# Designing a minibinder against an ANTAR domain-containing protein

A phenylalanine on a strand presents its aromatic ring beside a helix bearing leucines and charged residues. This is the site on the target, an ANTAR domain-containing protein from Oscillospiraceae.

Target sequence: MDNIVVAFANEEAQRRIVRLLESGGVSPAGCFFSGADAIRTIRQLGGGIVVCSFKLRDMTAVELAANLRDLGTLLVVSSAANLDFCEGENLFKLATPAARSDFFASLDLLRRLESRSHPRPHRAEDEQRLIRRAKELLMDINRMTEAEAHRFLQKRSMDTGTRLAETAQHIIDRYTY

Starting binder, 65 residues: PTDKERVLAIFRKHSSFLADNYKDLKAIMRANKYDEDVVEAFRQGFRNVGMTDEEIEFVVSVLKQ

A model of the two together, with the target as the first chain:
Amino acid sequence: MDNIVVAFANEEAQRRIVRLLESGGVSPAGCFFSGADAIRTIRQLGGGIVVCSFKLRDMTAVELAANLRDLGTLLVVSSAANLDFCEGENLFKLATPAARSDFFASLDLLRRLESRSHPRPHRAEDEQRLIRRAKELLMDINRMTEAEAHRFLQKRSMDTGTRLAETAQHIIDRYTY
Amino acid sequence: PTDKERVLAIFRKHSSFLADNYKDLKAIMRANKYDEDVVEAFRQGFRNVGMTDEEIEFVVSVLKQ
């Protein structure tokens, strides 16, 4: 499901983005001024893309991206100066002024990738849950103790050069795929 | 110039979005283990911004490395 949600602090900017989307045949699932509303909506929808400004009324796009890790992707439309402050694994940047064609090409690519991608890393809280789930699978299926499962994840993470949560996700995918 | 610098030059020629997001786009291709459906989605996106077949094949080859 490739749902589009719009979140802009400024009403006039939001209207411009909504009109742009509609001119390209895209109807947003919701239009909000706050990150909290966008988060709630993306969680209710089970995923999607948030087209947003850098600043929302209650949070920044960086904070919004962190809250939607593994569930949603941000397309942050803002000045280059503001985008210098934007970093995130699920955050993509589009500097203004942007050509209409570049806006829709970027959105199209993200929509195609959203439907094809593997689950992304979760927030820090969700990363801890991922690690716990991976250990539970190793304990249940491979008959490891908790300490053995933890050591296995740590060793695999070190050997592959990947983060512990990413290693955990790979284990989960193997046993539930 | 390095292969990365050549890709960024091609990206900048066609779309600042692609150039500005190079790292994350490459990471997506790697995370999906270069699945051919994902690679084809990239090819279509690159064609959408006006890249030639020659540019697309070079860019994809570098992103797969």
């Amino acid at each position: 499901m490739d749902n589009i949600v719009v979140a802009f602090a400024n009403e006039e900017a939001q209207r411009r983005i909504v009109r742009l989307l509609e001119s390209g045949g895209v109807s947003p699932a919701g239009c909000f001024f706050s990150g909290a509303d966008a988060i709630r909506t993306i969680r209710q929808l089970g995923g999607g893309i948030v087209v947003c400004s850098f600043k929302l009324r209650d949070m920044t796009a960086v904070e919004l991206a962190a809250n939607l890790r593994d569930l949603g992707t941000l397309l942050v439309v803002s000045s280059a100066a503001n985008l210098d402050f934007c970093e995130g694994e699920n955050l993509f940047k589009l500097a203004t002024p942007a050509a209409r064609s570049d806006f829709f090409a970027s959105l199209d690519l993200l929509r195609r990738l959203e439907s094809r991608s593997h689950p992304r890393p979760h927030r820090a809280e969700d990363e801890q849950r991922l690690i716990r789930r991976a250990k539970e699978l190793l304990m249940d299926i491979n008959r490891m103790t908790e300490a053995e499962a933890h050591r296995f994840l740590q060793k695999r993470s070190m050997d592959t050069g990947t983060r512990l949560a990413e290693t955990a996700q790979h284990i989960i995918d193997r046993y539930t795929y | 110039p390095t292969d990365k610098e050549r890709v960024l030059a091609i990206f900048r020629k066609h779309s600042s979005f692609l150039a500005d997001n190079y790292k994350d786009l490459k990471a997506i291709m790697r995370a999906n283990k270069y699945d051919e459906d994902v690679v084809e989605a990239f090819r279509q996106g690159f064609r959408n911004v006006g890249m030639t077949d020659e540019e697309i094949e070079f860019v994809v080859s570098v992103l797969k490395q």

The binder's helix 2 lies against that ring, target Phe92, while its helix 3 meets target Arg112, Leu113 and Arg116. All structures and binding outcomes here are computed by a model, not measured. Each variant changes the current lead, initially the starting binder, and is compared with it.

Variant 1. Q: What do N21H in helix 2 and V38L in helix 3 do? A: They bring a large predicted loss. Binder Asn21 had touched target Phe92 and hydrogen-bonded to the Lys93 backbone, while binder Val38 met target Arg116. The variant cannot be placed reliably, and neither change can be blamed alone.

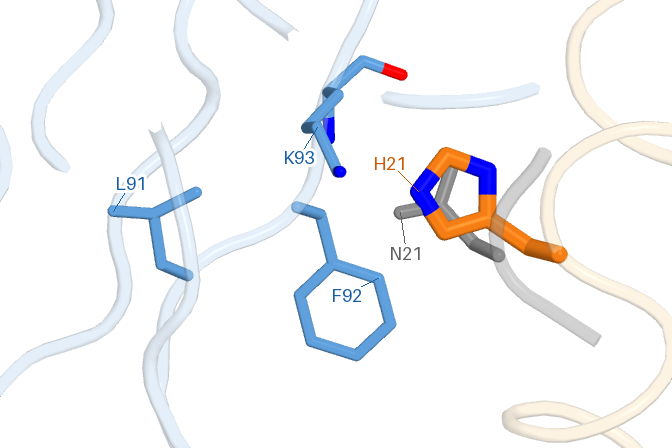
N21H near target Phe92 and Lys93, with the old side chain gray, the new one orange and target residues blue. The close-ups each come from a single predicted structure, whose polar contacts are dashed; some don't hold up in repeat predictions, and the text doesn't count them.

Variant 2. Q: How does F17T in helix 2 fare? A: It ranks far worse. The binder's ring had nestled among target Leu75, Phe92, Lys93, Leu94 and Ser106. Threonine is probably too small to fill that space, and no convincing complex emerges.

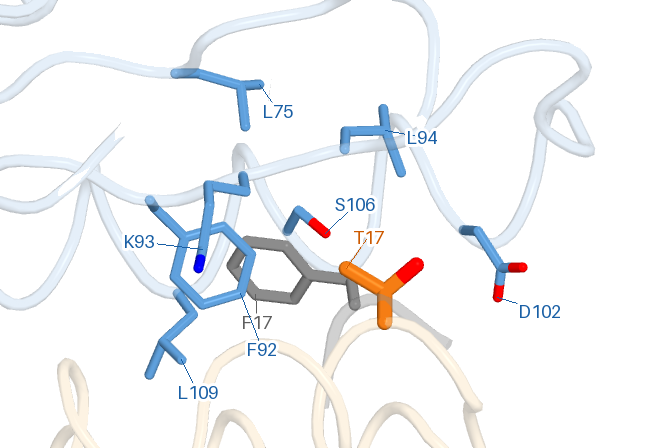
F17T among target Leu75, Phe92, Leu94 and Ser106.

Variant 3. Q: And F17N at the same position? A: It is predicted to diminish binding sharply, leaving the binder's placement uncertain. A short polar amide seems a poor substitute for a ring among largely hydrophobic neighbours.

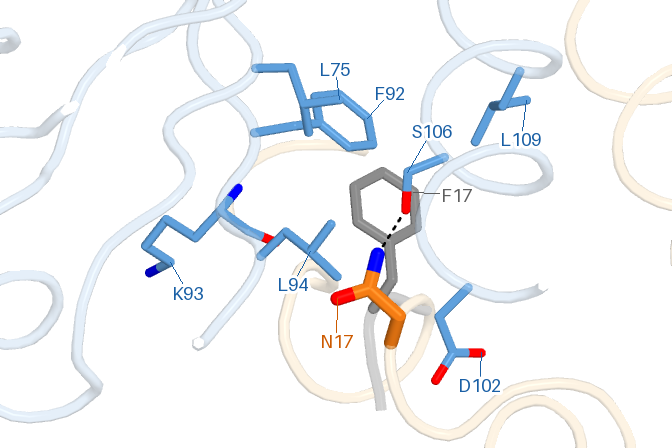
F17N among target Leu75, Phe92, Leu94 and Ser106.

Variant 4. Q: What follows from N48Y in helix 3? A: It comes out behind in the prediction. Asparagine only grazed target Asp108, whereas tyrosine rests on target Phe104 and Ala105. The added contact does not explain the loss.

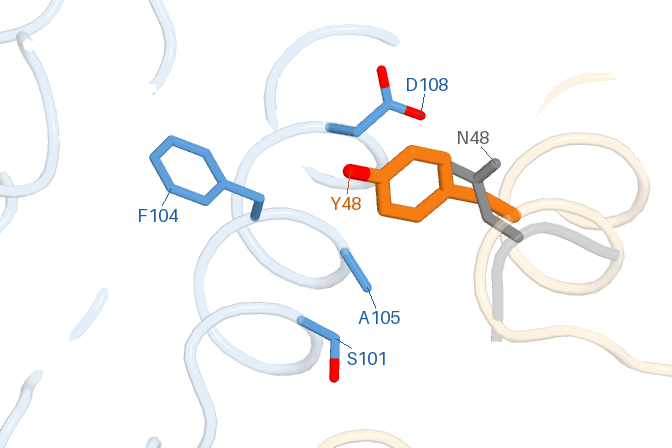
N48Y beside target Phe104, Ala105 and Asp108.

Variant 5. Q: What about D37N with F42Y, both in helix 3? A: The prediction is about level, and the pair is not kept. Binder Asn37 still touches target Arg116 but lacks aspartate's salt bridge, and either ring at position 42 meets target Leu113. The bridge may be dispensable, unless the changes offset each other.

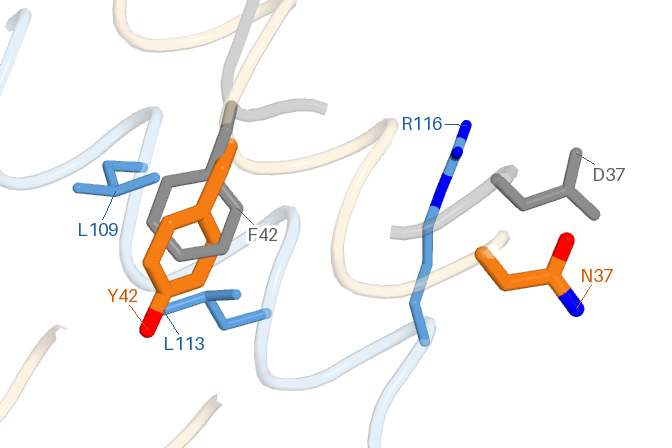
D37N and F42Y with target Leu109, Leu113 and Arg116.

Variant 6. Q: How does the small side chain of N48S compare? A: It ranks worse. A glancing contact with target Asp108 gives way to an equally faint one with Ala105, which offers little explanation.

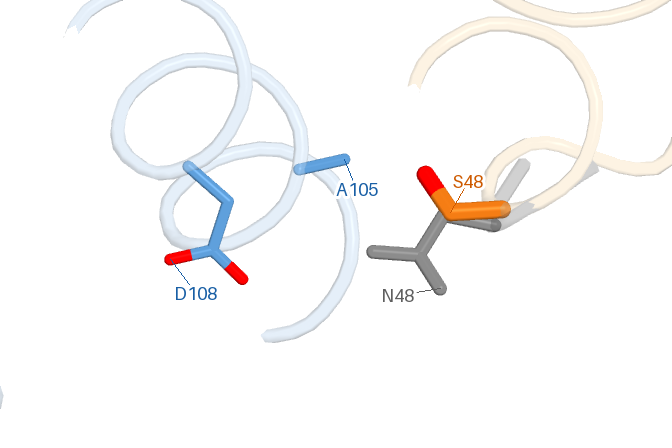
N48S near target Ala105 and Asp108.

Variant 7. Q: What happens with N21V? A: It is predicted to impair binding severely, with no dependable placement. Valine's side chain cannot make asparagine's hydrogen bond to the target Lys93 backbone. Histidine can form hydrogen bonds yet also featured in a loss, so the amide's particular geometry may matter.

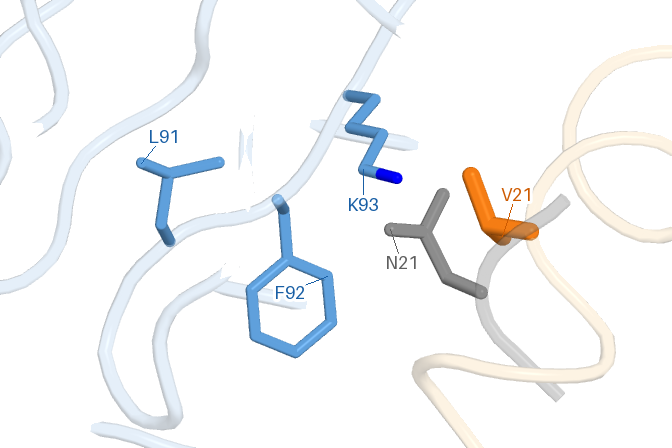
N21V beside target Leu91, Phe92 and Lys93.

Variant 8. Q: Where does V38T in helix 3 land? A: It comes out ahead in the prediction and becomes the current lead. Threonine touches target Arg116 as valine did, and its hydroxyl may better suit that charged neighbour. Elsewhere, binder Phe17, Leu25 and Ile28 pick up target Leu110, Leu109 and Ser117 respectively, while binder Ala41 leaves target Arg112.

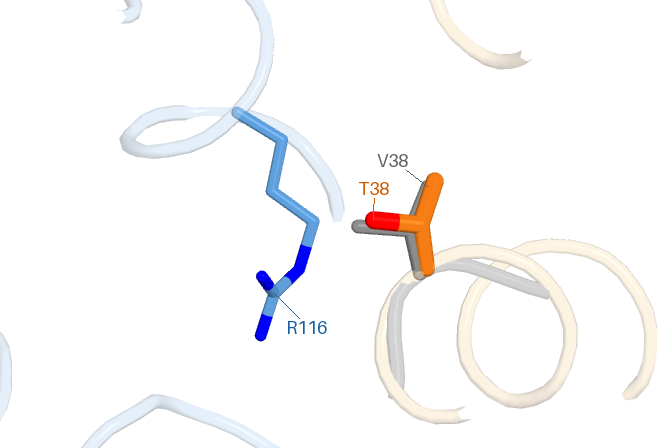
V38T beside target Arg116, with the old binder overlaid on the new pose.

Variant 9. Q: What comes of L25V in helix 2 plus N48V in helix 3? A: A large predicted loss follows, without a trustworthy complex. In the current lead, binder Leu25 touches target Phe92 and Leu109, and binder Asn48 now hydrogen-bonds to target Asp108. Valine shortens the first side chain and removes the second's amide, so either could be responsible.

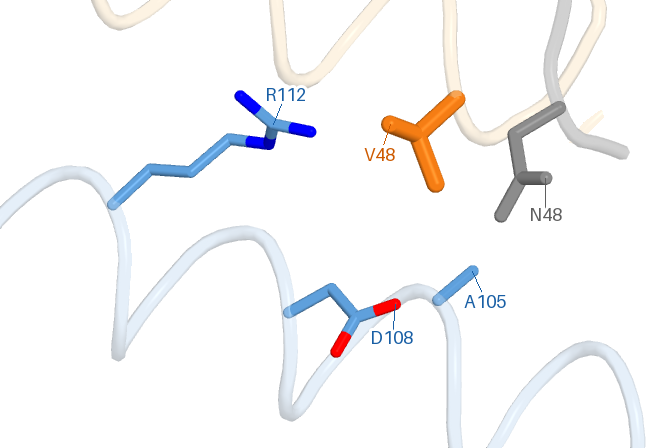
N48V near target Ala105, Asp108 and Arg112.

Variant 10. Q: What does a positive charge from N48R do? A: The variant ranks far worse. Arginine lies against target Phe104, Ala105 and Asp108, but the hydrogen bond to Asp108 goes and no salt bridge replaces it. Helix 2 gains target Leu113 while losing Leu109, Ser117 and a hydrogen bond to the Arg116 backbone, suggesting that the binder shifts.

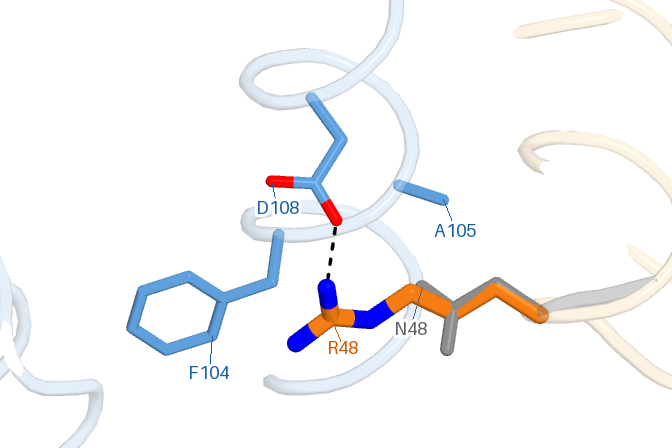
N48R with target Phe104, Ala105 and Asp108, the old binder overlaid on the new pose.

Variant 11. Q: How do F17L and D24R fare together in helix 2? A: They fall far behind in the prediction. Binder Leu17 keeps target Phe92 and Ser106 and adds Leu109, but loses Leu75, Lys93, Leu94 and Leu110. Binder Arg24 retains aspartate's contact with target Phe92 and adds a hydrogen bond to the Glu89 backbone. Losing the ring is a plausible cause, though D24R is not tested alone.

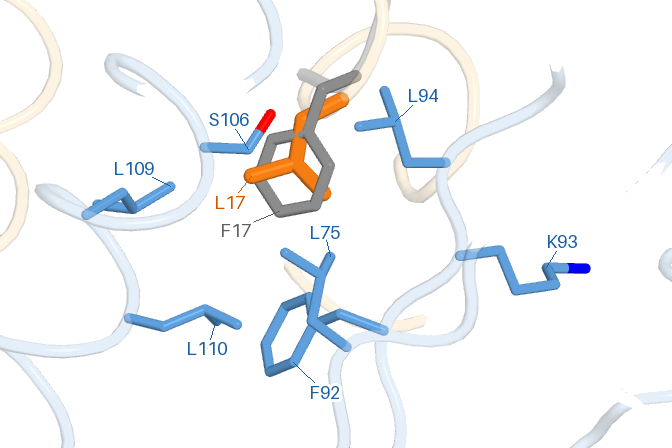
F17L among target Leu75, Phe92, Leu94, Ser106 and Leu109.

Variant 12. Q: What is the effect of V49F in helix 3? A: It is predicted to boost binding greatly and joins V38T in the current lead. Valine scarcely reached target Ala105, whereas phenylalanine covers Ala105, Ser106 and Leu109, probably filling a gap against the target helix. Binder Leu25 gives up target Leu109, and binder Ile28 regains target Leu113.

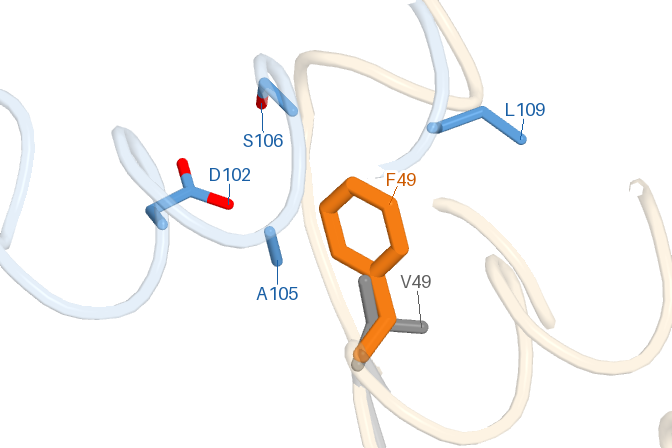
V49F with target Ala105, Ser106 and Leu109, the old binder overlaid on the new pose.

Variant 13. Q: What if helix 3 takes Q44E and F49V? A: The predicted loss is large. Glutamate touches target Arg112 as glutamine did, while valine again only brushes target Ala105. Given the previous variant, the missing ring is the likelier cause.

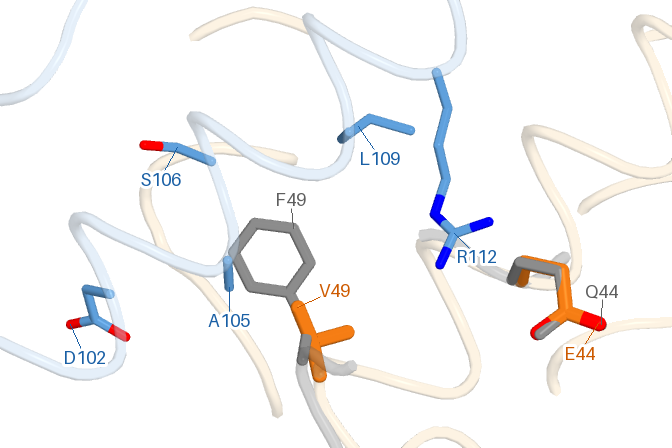
Q44E and F49V near target Ala105, Leu109 and Arg112.

Variant 14. Q: How does T38E compare? A: It ranks about the same, and threonine stays. Glutamate keeps the contact with target Arg116 but forms no salt bridge despite the opposite charge. Binder Phe17 loses target Leu110 and binder Ile28 loses target Leu113, at no evident net cost.

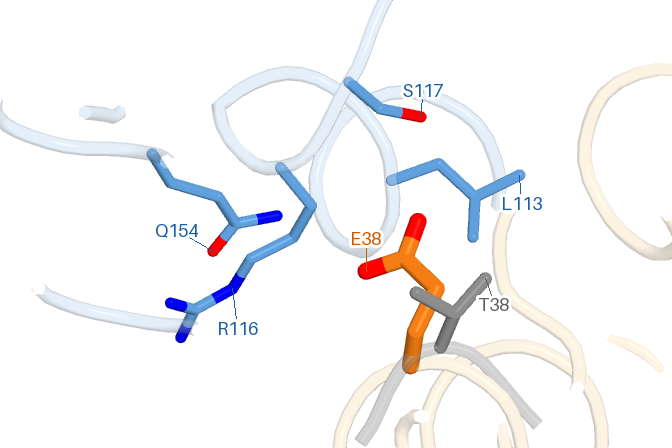
T38E near target Leu113, Arg116 and Ser117, the old binder overlaid on the new pose.

Variant 15. Q: What do K4E in helix 1 and D24N in helix 2 bring? A: They give a predicted gain, and both enter the current lead. Position 4 has no lasting target contact before or after. Binder Asn24 keeps target Phe92, adds Glu89 and hydrogen-bonds to the Gly88 and Leu91 backbones. Unlike aspartate, its amide can donate hydrogen bonds, a plausible explanation, although the two changes are not separated.

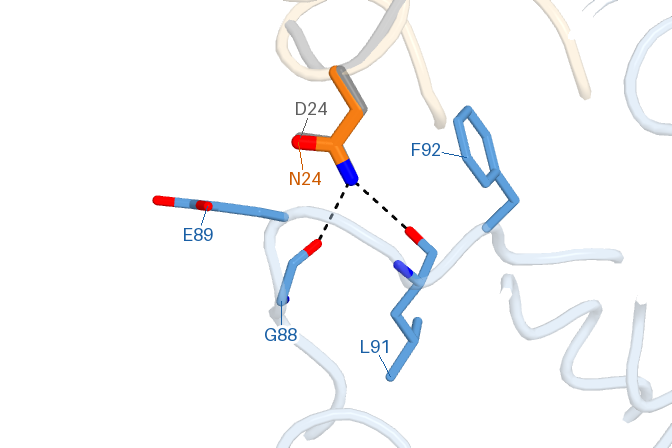
D24N with target Gly88, Glu89, Leu91 and Phe92.

Variant 16. Q: Where do T38I and Q44K in helix 3 leave the design? A: The prediction hardly moves, and neither is kept. Binder Thr38 by now only skims target Leu113 and Arg116, whereas isoleucine rests on Arg116 and Ser117. Lysine keeps glutamine's contact with target Arg112 but brings like charges together, and binder Asp37 loses its salt bridge to target Arg116. These effects may cancel.

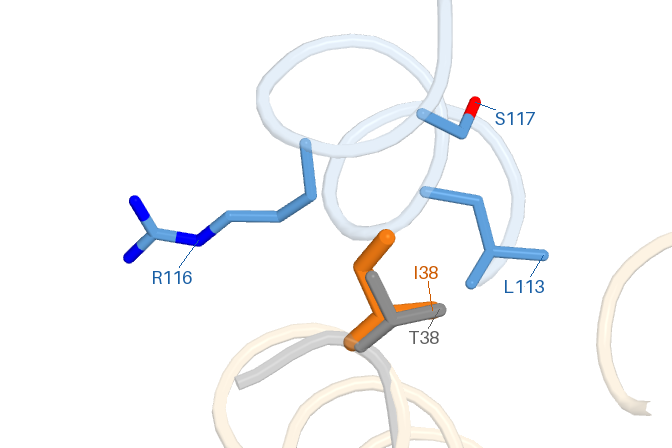
T38I beside target Leu113, Arg116 and Ser117.

The best design carries K4E, D24N, V38T and V49F. It ranks far better than the start, with a confidently predicted interface.

Final sequence: PTDEERVLAIFRKHSSFLADNYKNLKAIMRANKYDEDTVEAFRQGFRNFGMTDEEIEFVVSVLKQ

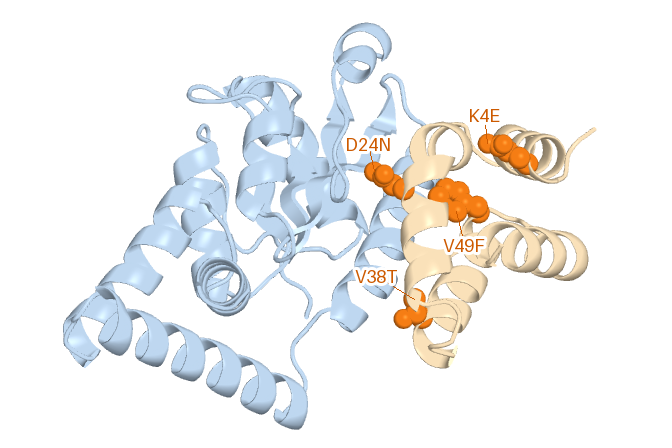
The final complex, with the target pale blue, the binder pale orange and side chains that differ from the start as orange spheres.

Against this target, the predictions favor two aromatic anchors: binder Phe17 among target Leu75, Phe92 and Leu94, and binder Phe49 against target Ala105, Ser106 and Leu109. Hydrophobic residues accompany them, with binder Leu25 and Ile28 on target Phe92 and binder Phe42 on target Leu113.

Around this core, the favored design uses asparagines for hydrogen bonds: at binder position 21 to the target Lys93 backbone, at 48 to target Asp108 and, tested only alongside K4E, at 24 to the target Gly88 and Leu91 backbones. The edge near target Arg116 appears more tolerant, though threonine ranks above valine at binder position 38. The predictions argue against shrinking either anchor or replacing Asn21 or Asn48, even where a larger side chain at 48 touches more of the target.